Scientist: The target is a SnoaL-like domain-containing protein, and our minibinder covers a largely helical surface of it, where greasy side chains lie among lysines.

The target sequence is: MTDPILQAPALHQTLSEWWDAIIGLTLDSPQSAWDAMTAFLAEDCVLYFGGMDAPASKGIDAVIADLKKTLVYWKMLQRRVIVHGLDASATTVFATMNNHLEILGEPLDYPETEVVTFNEAGKIARYELYCDPSPIKAVFAAKHEASRSAGPSGLQPASPRTI

The starting binder is: MSSSILFFFKEDEEYAEVIFRHLDKDKLKIFLELVEEELYFYMEGDGPDDEDYKILVKIIKAIKEYIKKLN

This is the structural model for those sequences.
Amino acid sequence: MTDPILQAPALHQTLSEWWDAIIGLTLDSPQSAWDAMTAFLAEDCVLYFGGMDAPASKGIDAVIADLKKTLVYWKMLQRRVIVHGLDASATTVFATMNNHLEILGEPLDYPETEVVTFNEAGKIARYELYCDPSPIKAVFAAKHEASRSAGPSGLQPASPRTI
Amino acid sequence: MSSSILFFFKEDEEYAEVIFRHLDKDKLKIFLELVEEELYFYMEGDGPDDEDYKILVKIIKAIKEYIKKLN
């Protein structure tokens, strides 16, 4: 019989290691870095990495594709766990976080909660992200407004529409 | 098949322009390929007529037009 108190630190350590692998990824990362990240996942995993209102990433190939799309505008600079715990079954863990993100180059302290279910092989089978997207949308809105307020052509710094 | 930030902006496609203005040409081409892959999954899934499909088509067109202008 596995004692939940003794098993919980191992599951949270596995979760921390998975995040270390994600934080190290860029769009240019070699396949070996992607393989190291996906080695934590069950082949039939279901990840709500974009929050519960977004469609899940189902399976390894979808996780890779969806994370690449996310990395275009999103970067986890630091995962900062505030509180974590384990459910009574000792297979599901949770962590509340105040993560240090970069959204379109803009630093953002971002509260989110994750609920993570491991299978019998110790792989992540299900990842649920609970968050309020409003602060991220506010960064997009501010960047959009700045581009409209930059004024006529020739005064805009770094406008990619020309050249 | 989750592209969560694209779905956040389905009411406001203009925010996609914020993304591709932030990218250099090489990353923009990678982004275009990823968005085109997502559209392909919609074509194989529940059908092409929902608002998400229409938004993806518009974004792909906008990215392609933007890439042409970077020359």
């Amino acid at each position: 019989m596995t004692d939940p108190i003794l098993q919980a630190p191992a599951l949270h350590q596995t979760l921390s290691e998975w995040w270390d692998a994600i934080i190290g990824l860029t769009l240019d990362s070699p396949q070996s870095a992607w393989d190291a990240m996906t080695a934590f996942l069950a082949e039939d995993c279901v990840l709500y990495f974009g929050g519960m209102d977004a469609p899940a990433s189902k399976g390894i190939d979808a996780v890779i594709a969806d994370l690449k799309k996310t990395l275009v505008y999103w970067k986890m600079l630091q995962r900062r766990v505030i509180v974590h715990g384990l459910d009574a079954s000792a297979t599901t863990v949770f962590a509340t976080m105040n993560n240090h993100l970069e959204i379109l180059g803009e630093p953002l302290d971002y509260p989110e909660t994750e609920v993570v279910t491991f299978n019998e092989a110790g792989k992540i089978a299900r990842y649920e992200l609970y968050c309020d997207p409003s602060p991220i949308k506010a960064v997009f809105a501010a960047k959009h407004e700045a581009s409209r307020s930059a004024g006529p052509s020739g005064l805009q710094p770094a406008s990619p529409r020309t050249i | 098949m989750s592209s969560s930030i694209l779905f956040f902006f389905k009411e406001d496609e203009e925010y996609a322009e914020v993304i591709f203005r932030h990218l250099d040409k090489d990353k923009l081409k990678i982004f275009l390929e990823l968005v085109e892959e997502e559209l392909y999954f919609y074509m194989e899934g529940d059908g092409p007529d929902d608002e998400d499909y229409k938004i993806l088509v518009k974004i792909i067109k906008a990215i392609k037009e933007y890439i042409k202008k970077l020359n």

How do they meet?

Colleague: Binder helices 1 and 2 lie against target Y73, K137, F140 and H144, while helix 3 covers target K68, K69 and V72. All structures and binding changes here are computed predictions, not measurements. Each step edits the parent sequence, meaning the best binder so far.

Scientist: Does S4F/I5L/L23N make this binder stickier?

Colleague: No, it is predicted to be less sticky. In the parent sequence, S4 grazes the target, I5 rests on target Y73 and F140, and loop residue L23 covers target V72. The variant cannot be placed reliably. A polar asparagine may suit that valine poorly, but no edit is isolated.

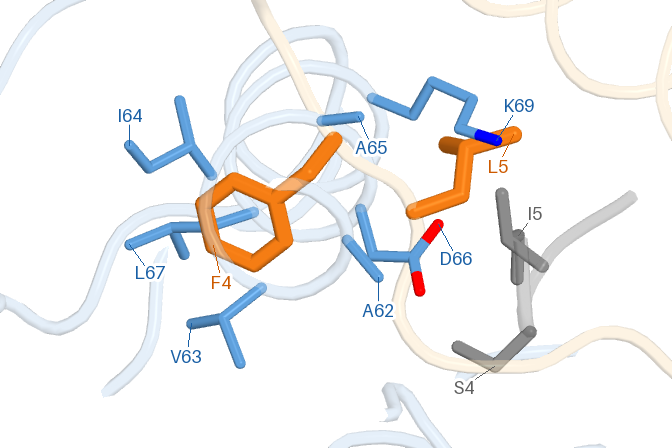
S4F and I5L overlaid on the earlier pose near target A65, D66 and K69, with old side chains gray, new ones orange and target residues blue. Throughout, dashed lines are the polar contacts of just the one model drawn; the discussion ignores those that don't recur across predictions.

Scientist: I only have budget for variants that improve binding. Does S4F alone qualify?

Colleague: It doesn't; predicted binding is flat, so the edit is left out. The new ring on helix 1 settles against target G50, D66 and Y73, but the binder shifts and its I5 leaves target Y73. Gain and loss may cancel.

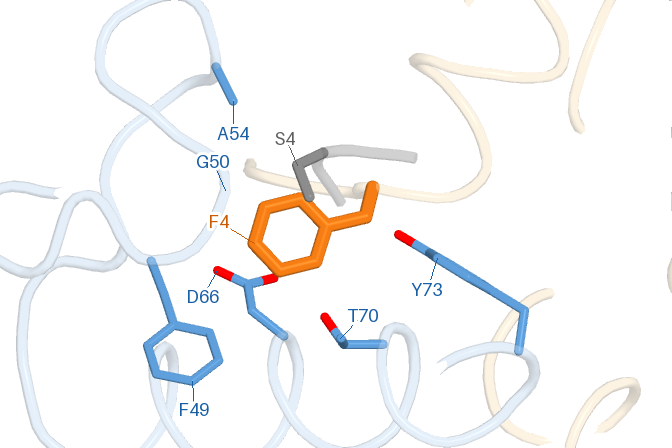
S4F beside target G50, D66 and Y73.

Scientist: With F8I, would you call the binder stronger or weaker?

Colleague: Stronger, by prediction, and this becomes the parent sequence. F8 on helix 1 lies against target K137; after the binder shifts, isoleucine meets target F140 instead. That ring is plausibly a better hydrophobic partner than lysine.

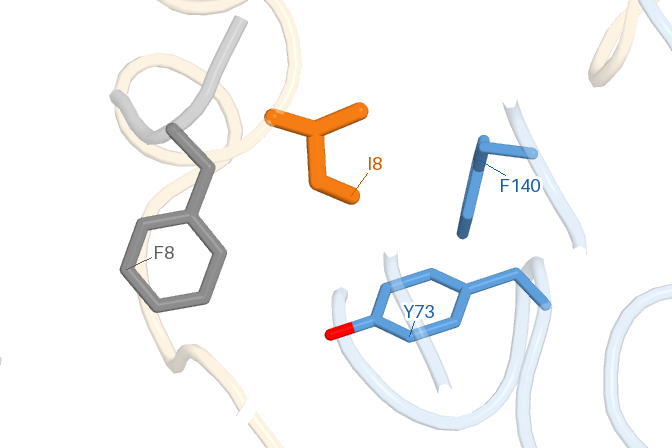
F8I near target Y73 and F140, with the old binder overlaid on the new pose.

Scientist: Assess whether V18W damages binding.

Colleague: It does; predicted binding suffers badly. V18 on helix 2 nestles among target L104, K143 and H144. The variant has no trustworthy placement, probably because tryptophan is too bulky for a space that fits valine.

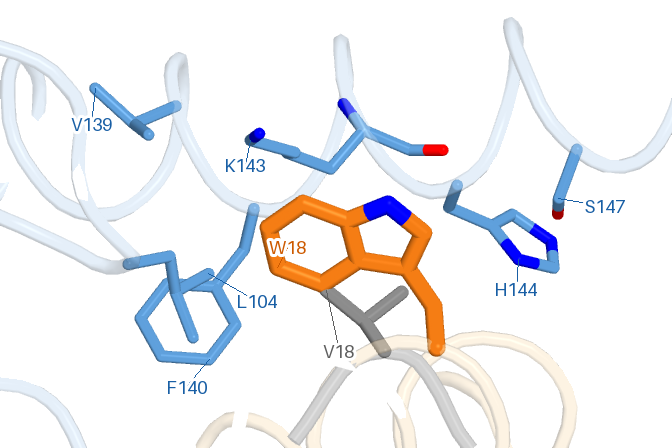
V18W overlaid on the earlier pose near target L104, K143 and H144.

Scientist: Should E38K be considered a gain-of-binding variant?

Colleague: No, it loses a great deal of predicted binding. E38 on helix 3 forms a salt bridge with target K69. The variant's position is uncertain, but reversing the charge would presumably turn attraction into repulsion.

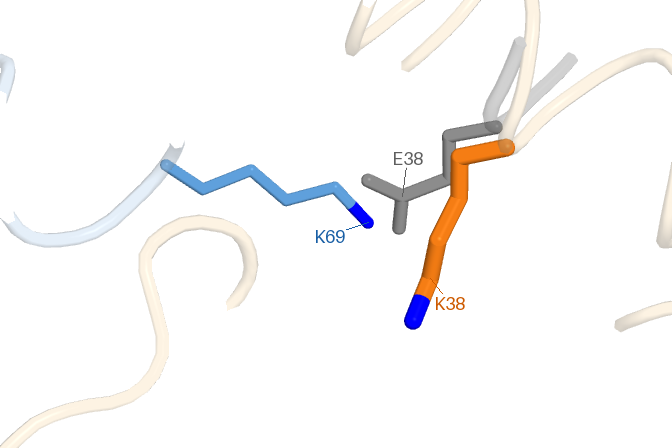
E38K beside target K69.

Scientist: Does S3D/Y15M make the binder stickier?

Colleague: No, less sticky in the prediction, with no dependable placement. S3 on helix 1 skims target P55, D66 and K69, while Y15 on helix 2 lies across target F140, A141 and H144. Losing that broad ring could hurt, as could putting an acid near target D66.

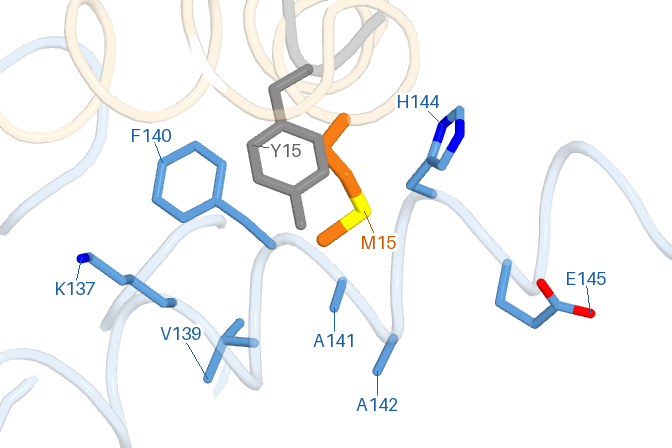
Y15M overlaid on the earlier pose near target F140, A141 and H144.

Scientist: Does E14G earn a place in my budget?

Colleague: It doesn't; computed binding is flat, and E14 stays. This helix 2 glutamate hydrogen-bonds to target H144, which glycine only brushes. The binder also shifts, and its F7 leaves target K137. The hydrogen bond appears dispensable, perhaps because water can replace it.

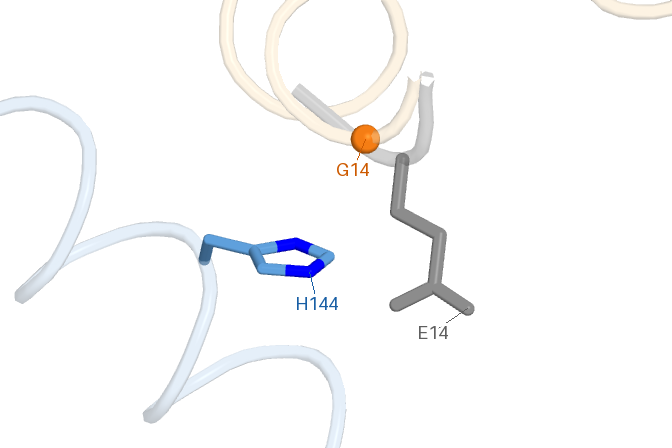
E14G beside target H144.

Scientist: Would M1N/E11Y/H22F give a stronger or weaker binder?

Colleague: Much weaker, as modelled. Beforehand, M1 grazes target F49 and T70, E11 on helix 1 forms a salt bridge with target K137, and H22 on helix 2 leans on target L104. Losing the charge pair is a plausible cause, but with combined edits and no reliable structure, blame stays open.

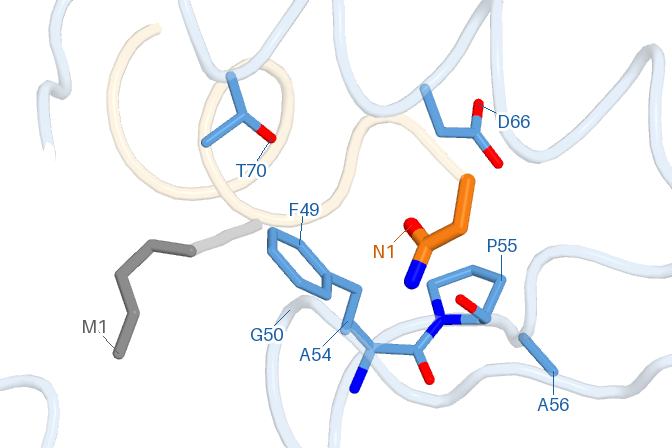
M1N overlaid on the earlier pose near target F49 and T70.

Scientist: Does D12N damage binding?

Colleague: It doesn't; predicted binding improves, and the edit is carried forward. This loop position only skims target H144 with either side chain, so the contacts don't explain the gain.

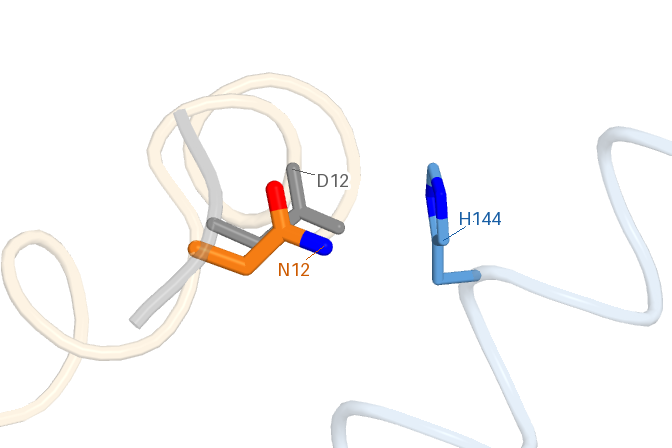
D12N near target H144.

Scientist: Is S4F/I5L/D49E a gain-of-binding variant?

Colleague: Yes, it gains predicted binding and becomes the parent sequence. Position 4 trades hydrogen bonds with target T70 and Y73 for packing against target Y73, P133, I136 and K137. L5 keeps target Y73 and adds F140, while position 49 has no lasting contact either way. Binder F7 now meets target A54, and binder I8 replaces F7 and E11 in packing on target K137.

Burying more hydrophobic surface may help, though no edit can take sole credit. The first step also contains S4F/I5L, which casts suspicion on L23N, but the parent sequences differ.

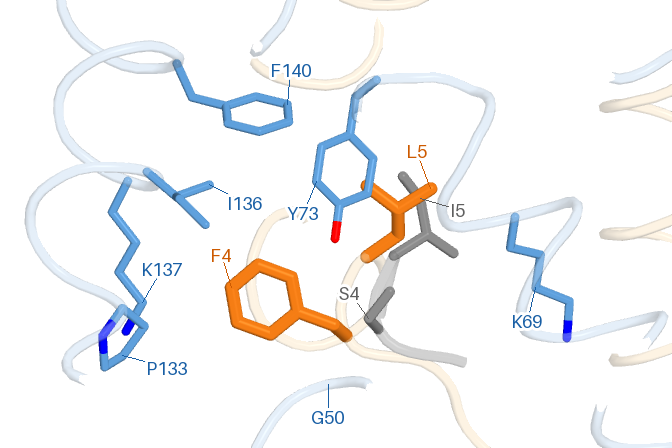
S4F and I5L near target Y73, P133, I136, K137 and F140.

Scientist: Does E11R/L23I/E38Y make the binder stickier?

Colleague: No, it is expected to be far less sticky, and its placement is unresolved. E11 and E38 pair with target K137 and K69 respectively, and L23 covers target V72. Removing both acids is a likely cause, though reshaping the leucine could contribute.

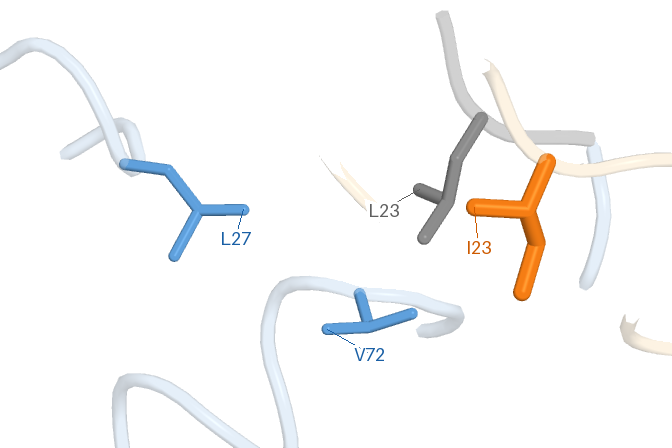
L23I near target L27 and V72.

Scientist: Does F7N/E38D qualify for the budget?

Colleague: It qualifies; predicted binding goes up, and both edits are kept. F7 on helix 1 rests on target D53 and A54, whereas asparagine finds no steady partner. D38 preserves the salt bridge to target K69, and binder I30 gains contact with target D28. Either edit could be responsible, but a shorter acid evidently fits at 38.

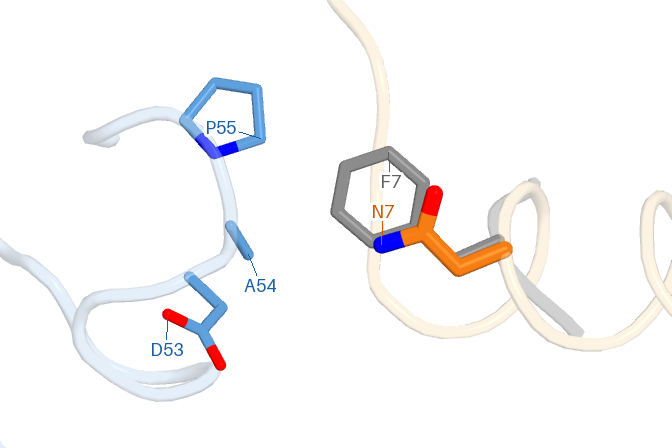
F7N near target D53, A54 and P55.

Scientist: Would L5F make it stronger or weaker?

Colleague: Weaker, the prediction says. Both side chains touch target Y73. Binder V18 gains target F140, but binder F4 and I8 lose target K137, and binder I30 loses target D28. The larger ring may nudge other contacts apart.

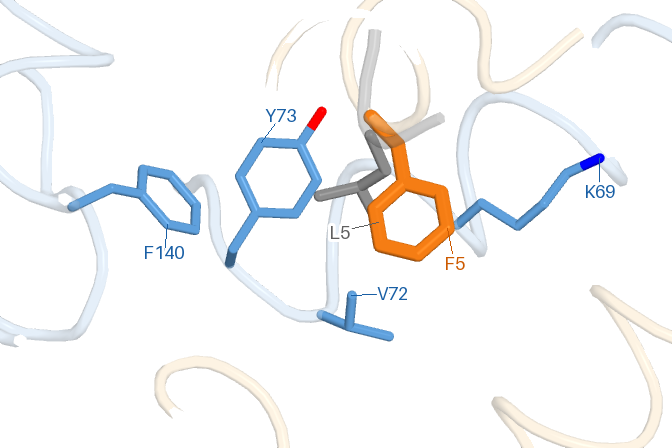
L5F near target V72, Y73 and F140.

Scientist: Assess whether E14G/R21A damages binding.

Colleague: It doesn't; modelled binding is stable, though without a gain the parent sequence stands. Helix 2 gives up E14's hydrogen bond to target H144 and R21's contact with target S147, while binder F4 picks up target F140. Neither long polar side chain seems essential.

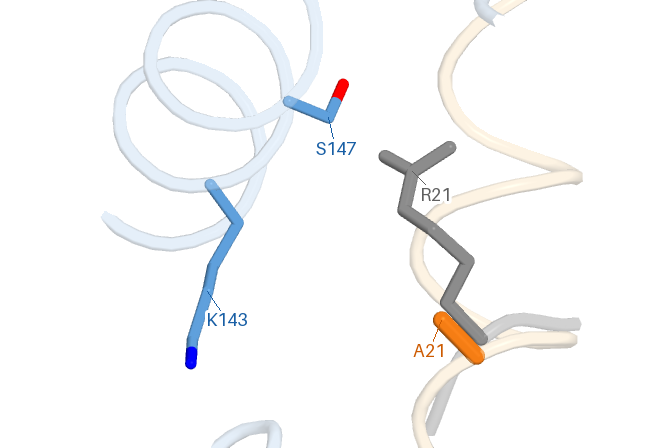
R21A near target K143 and S147.

Scientist: Should S2K/H22Q count as a gain of binding?

Colleague: No, it is predicted to lose binding. Position 2 has no steady partner before or after. Q22 retains histidine's contact with target L104 and adds a hydrogen bond to the backbone of target V72. However, binder L23 loses that valine and binder F4 loses target K137, which may outweigh the new bond.

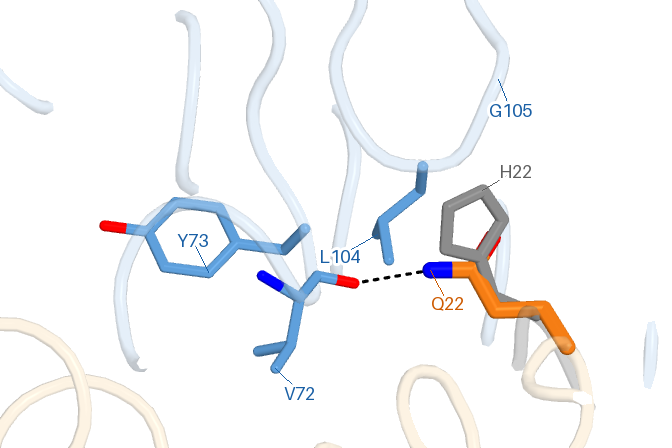
H22Q near target V72 and L104.

Scientist: Does V18A/F31S make it stickier?

Colleague: No, far less sticky by prediction, with no convincing bound arrangement. V18 fits against target L104, K143 and H144, and F31 on helix 3 covers target V72. Shrinking both probably strips away hydrophobic packing, although their shares cannot be separated.

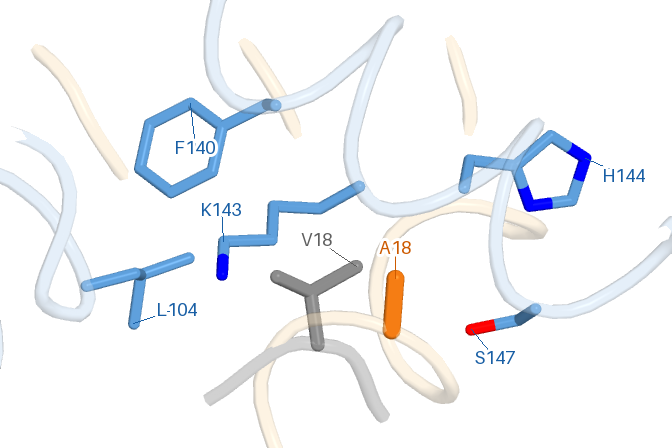
V18A near target L104, K143 and H144.

Scientist: Is F20S worth my budget?

Colleague: It is; computed binding goes up, and the edit joins the parent sequence. Neither residue at this helix 2 position holds on to the target, but the binder shifts. Its F4 gains target F49, M52 and C131, while binder F4 and I8 leave target K137 and binder I19 leaves target V72. The benefit looks indirect, perhaps from seating F4 in greasier surroundings.

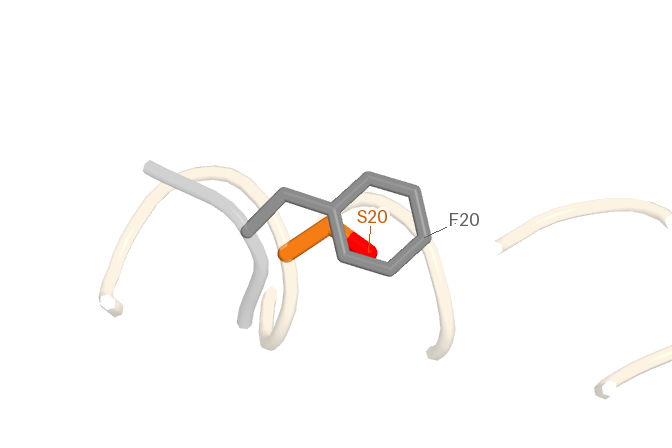
F20S, with no target residue near enough to be drawn.

Scientist: With L28A, is the binder stronger or weaker?

Colleague: Weaker, as predicted. This helix 3 position has no lasting target contact in either form. The backbone of binder M1 gains a hydrogen bond to target D66, but binder F4, V18 and R21 lose target C131, L104 and S147 respectively. Leucine may brace the binder's own fold.

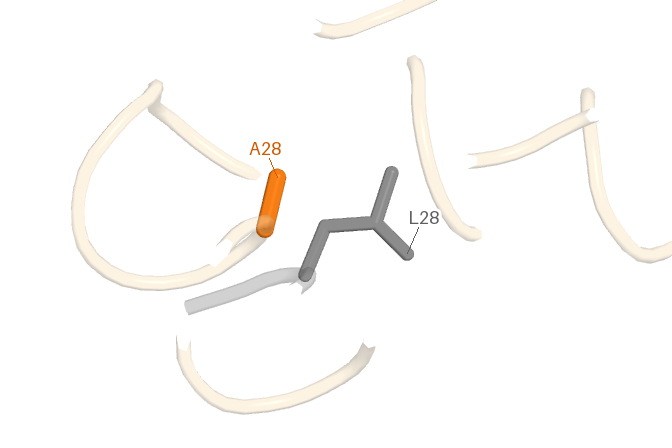
L28A, with no target residue near enough to be drawn.

Scientist: Which design is best overall?

Colleague: The one carrying S4F/I5L/F7N/F8I/D12N/F20S/E38D/D49E. It is predicted to bind far better than the start, with a confidently modelled interface.

Its sequence is: MSSFLLNIFKENEEYAEVISRHLDKDKLKIFLELVEEDLYFYMEGDGPEDEDYKILVKIIKAIKEYIKKLN

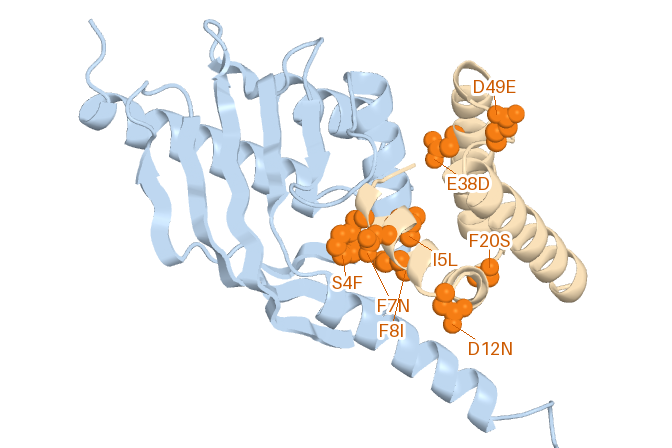
The final complex, with the target pale blue, the binder pale orange and side chains that differ from the start as orange spheres.

Scientist: So what does this target want from a binder?

Colleague: The predictions favor hydrophobic packing flanked by acids. On binder helix 1, that means an aromatic F4 against target F49, M52, C131, P133 and I136, although that ring brings no gain alone in the starting design. Aliphatic L5 and I8 sit by target Y73, with I8 also on target F140, and both fare better than phenylalanine.

On helix 2, they favor a compact V18 among target L104, F140, K143 and H144. Binder Y15 on target F140 and H144, binder H22 on target L104, and binder L23 and F31 on target V72 also look worth keeping, though that evidence comes from combined edits. An acid at binder 38 suits target K69, and another at 11 probably suits target K137. Binder E14 and R21 are more forgiving.

Away from the main contacts, the predictions prefer N12, S20 and L28 in the binder. They argue against tryptophan at 18, lysine at 38, shrinking 18 and 31 together, and giving up packing for an extra hydrogen bond.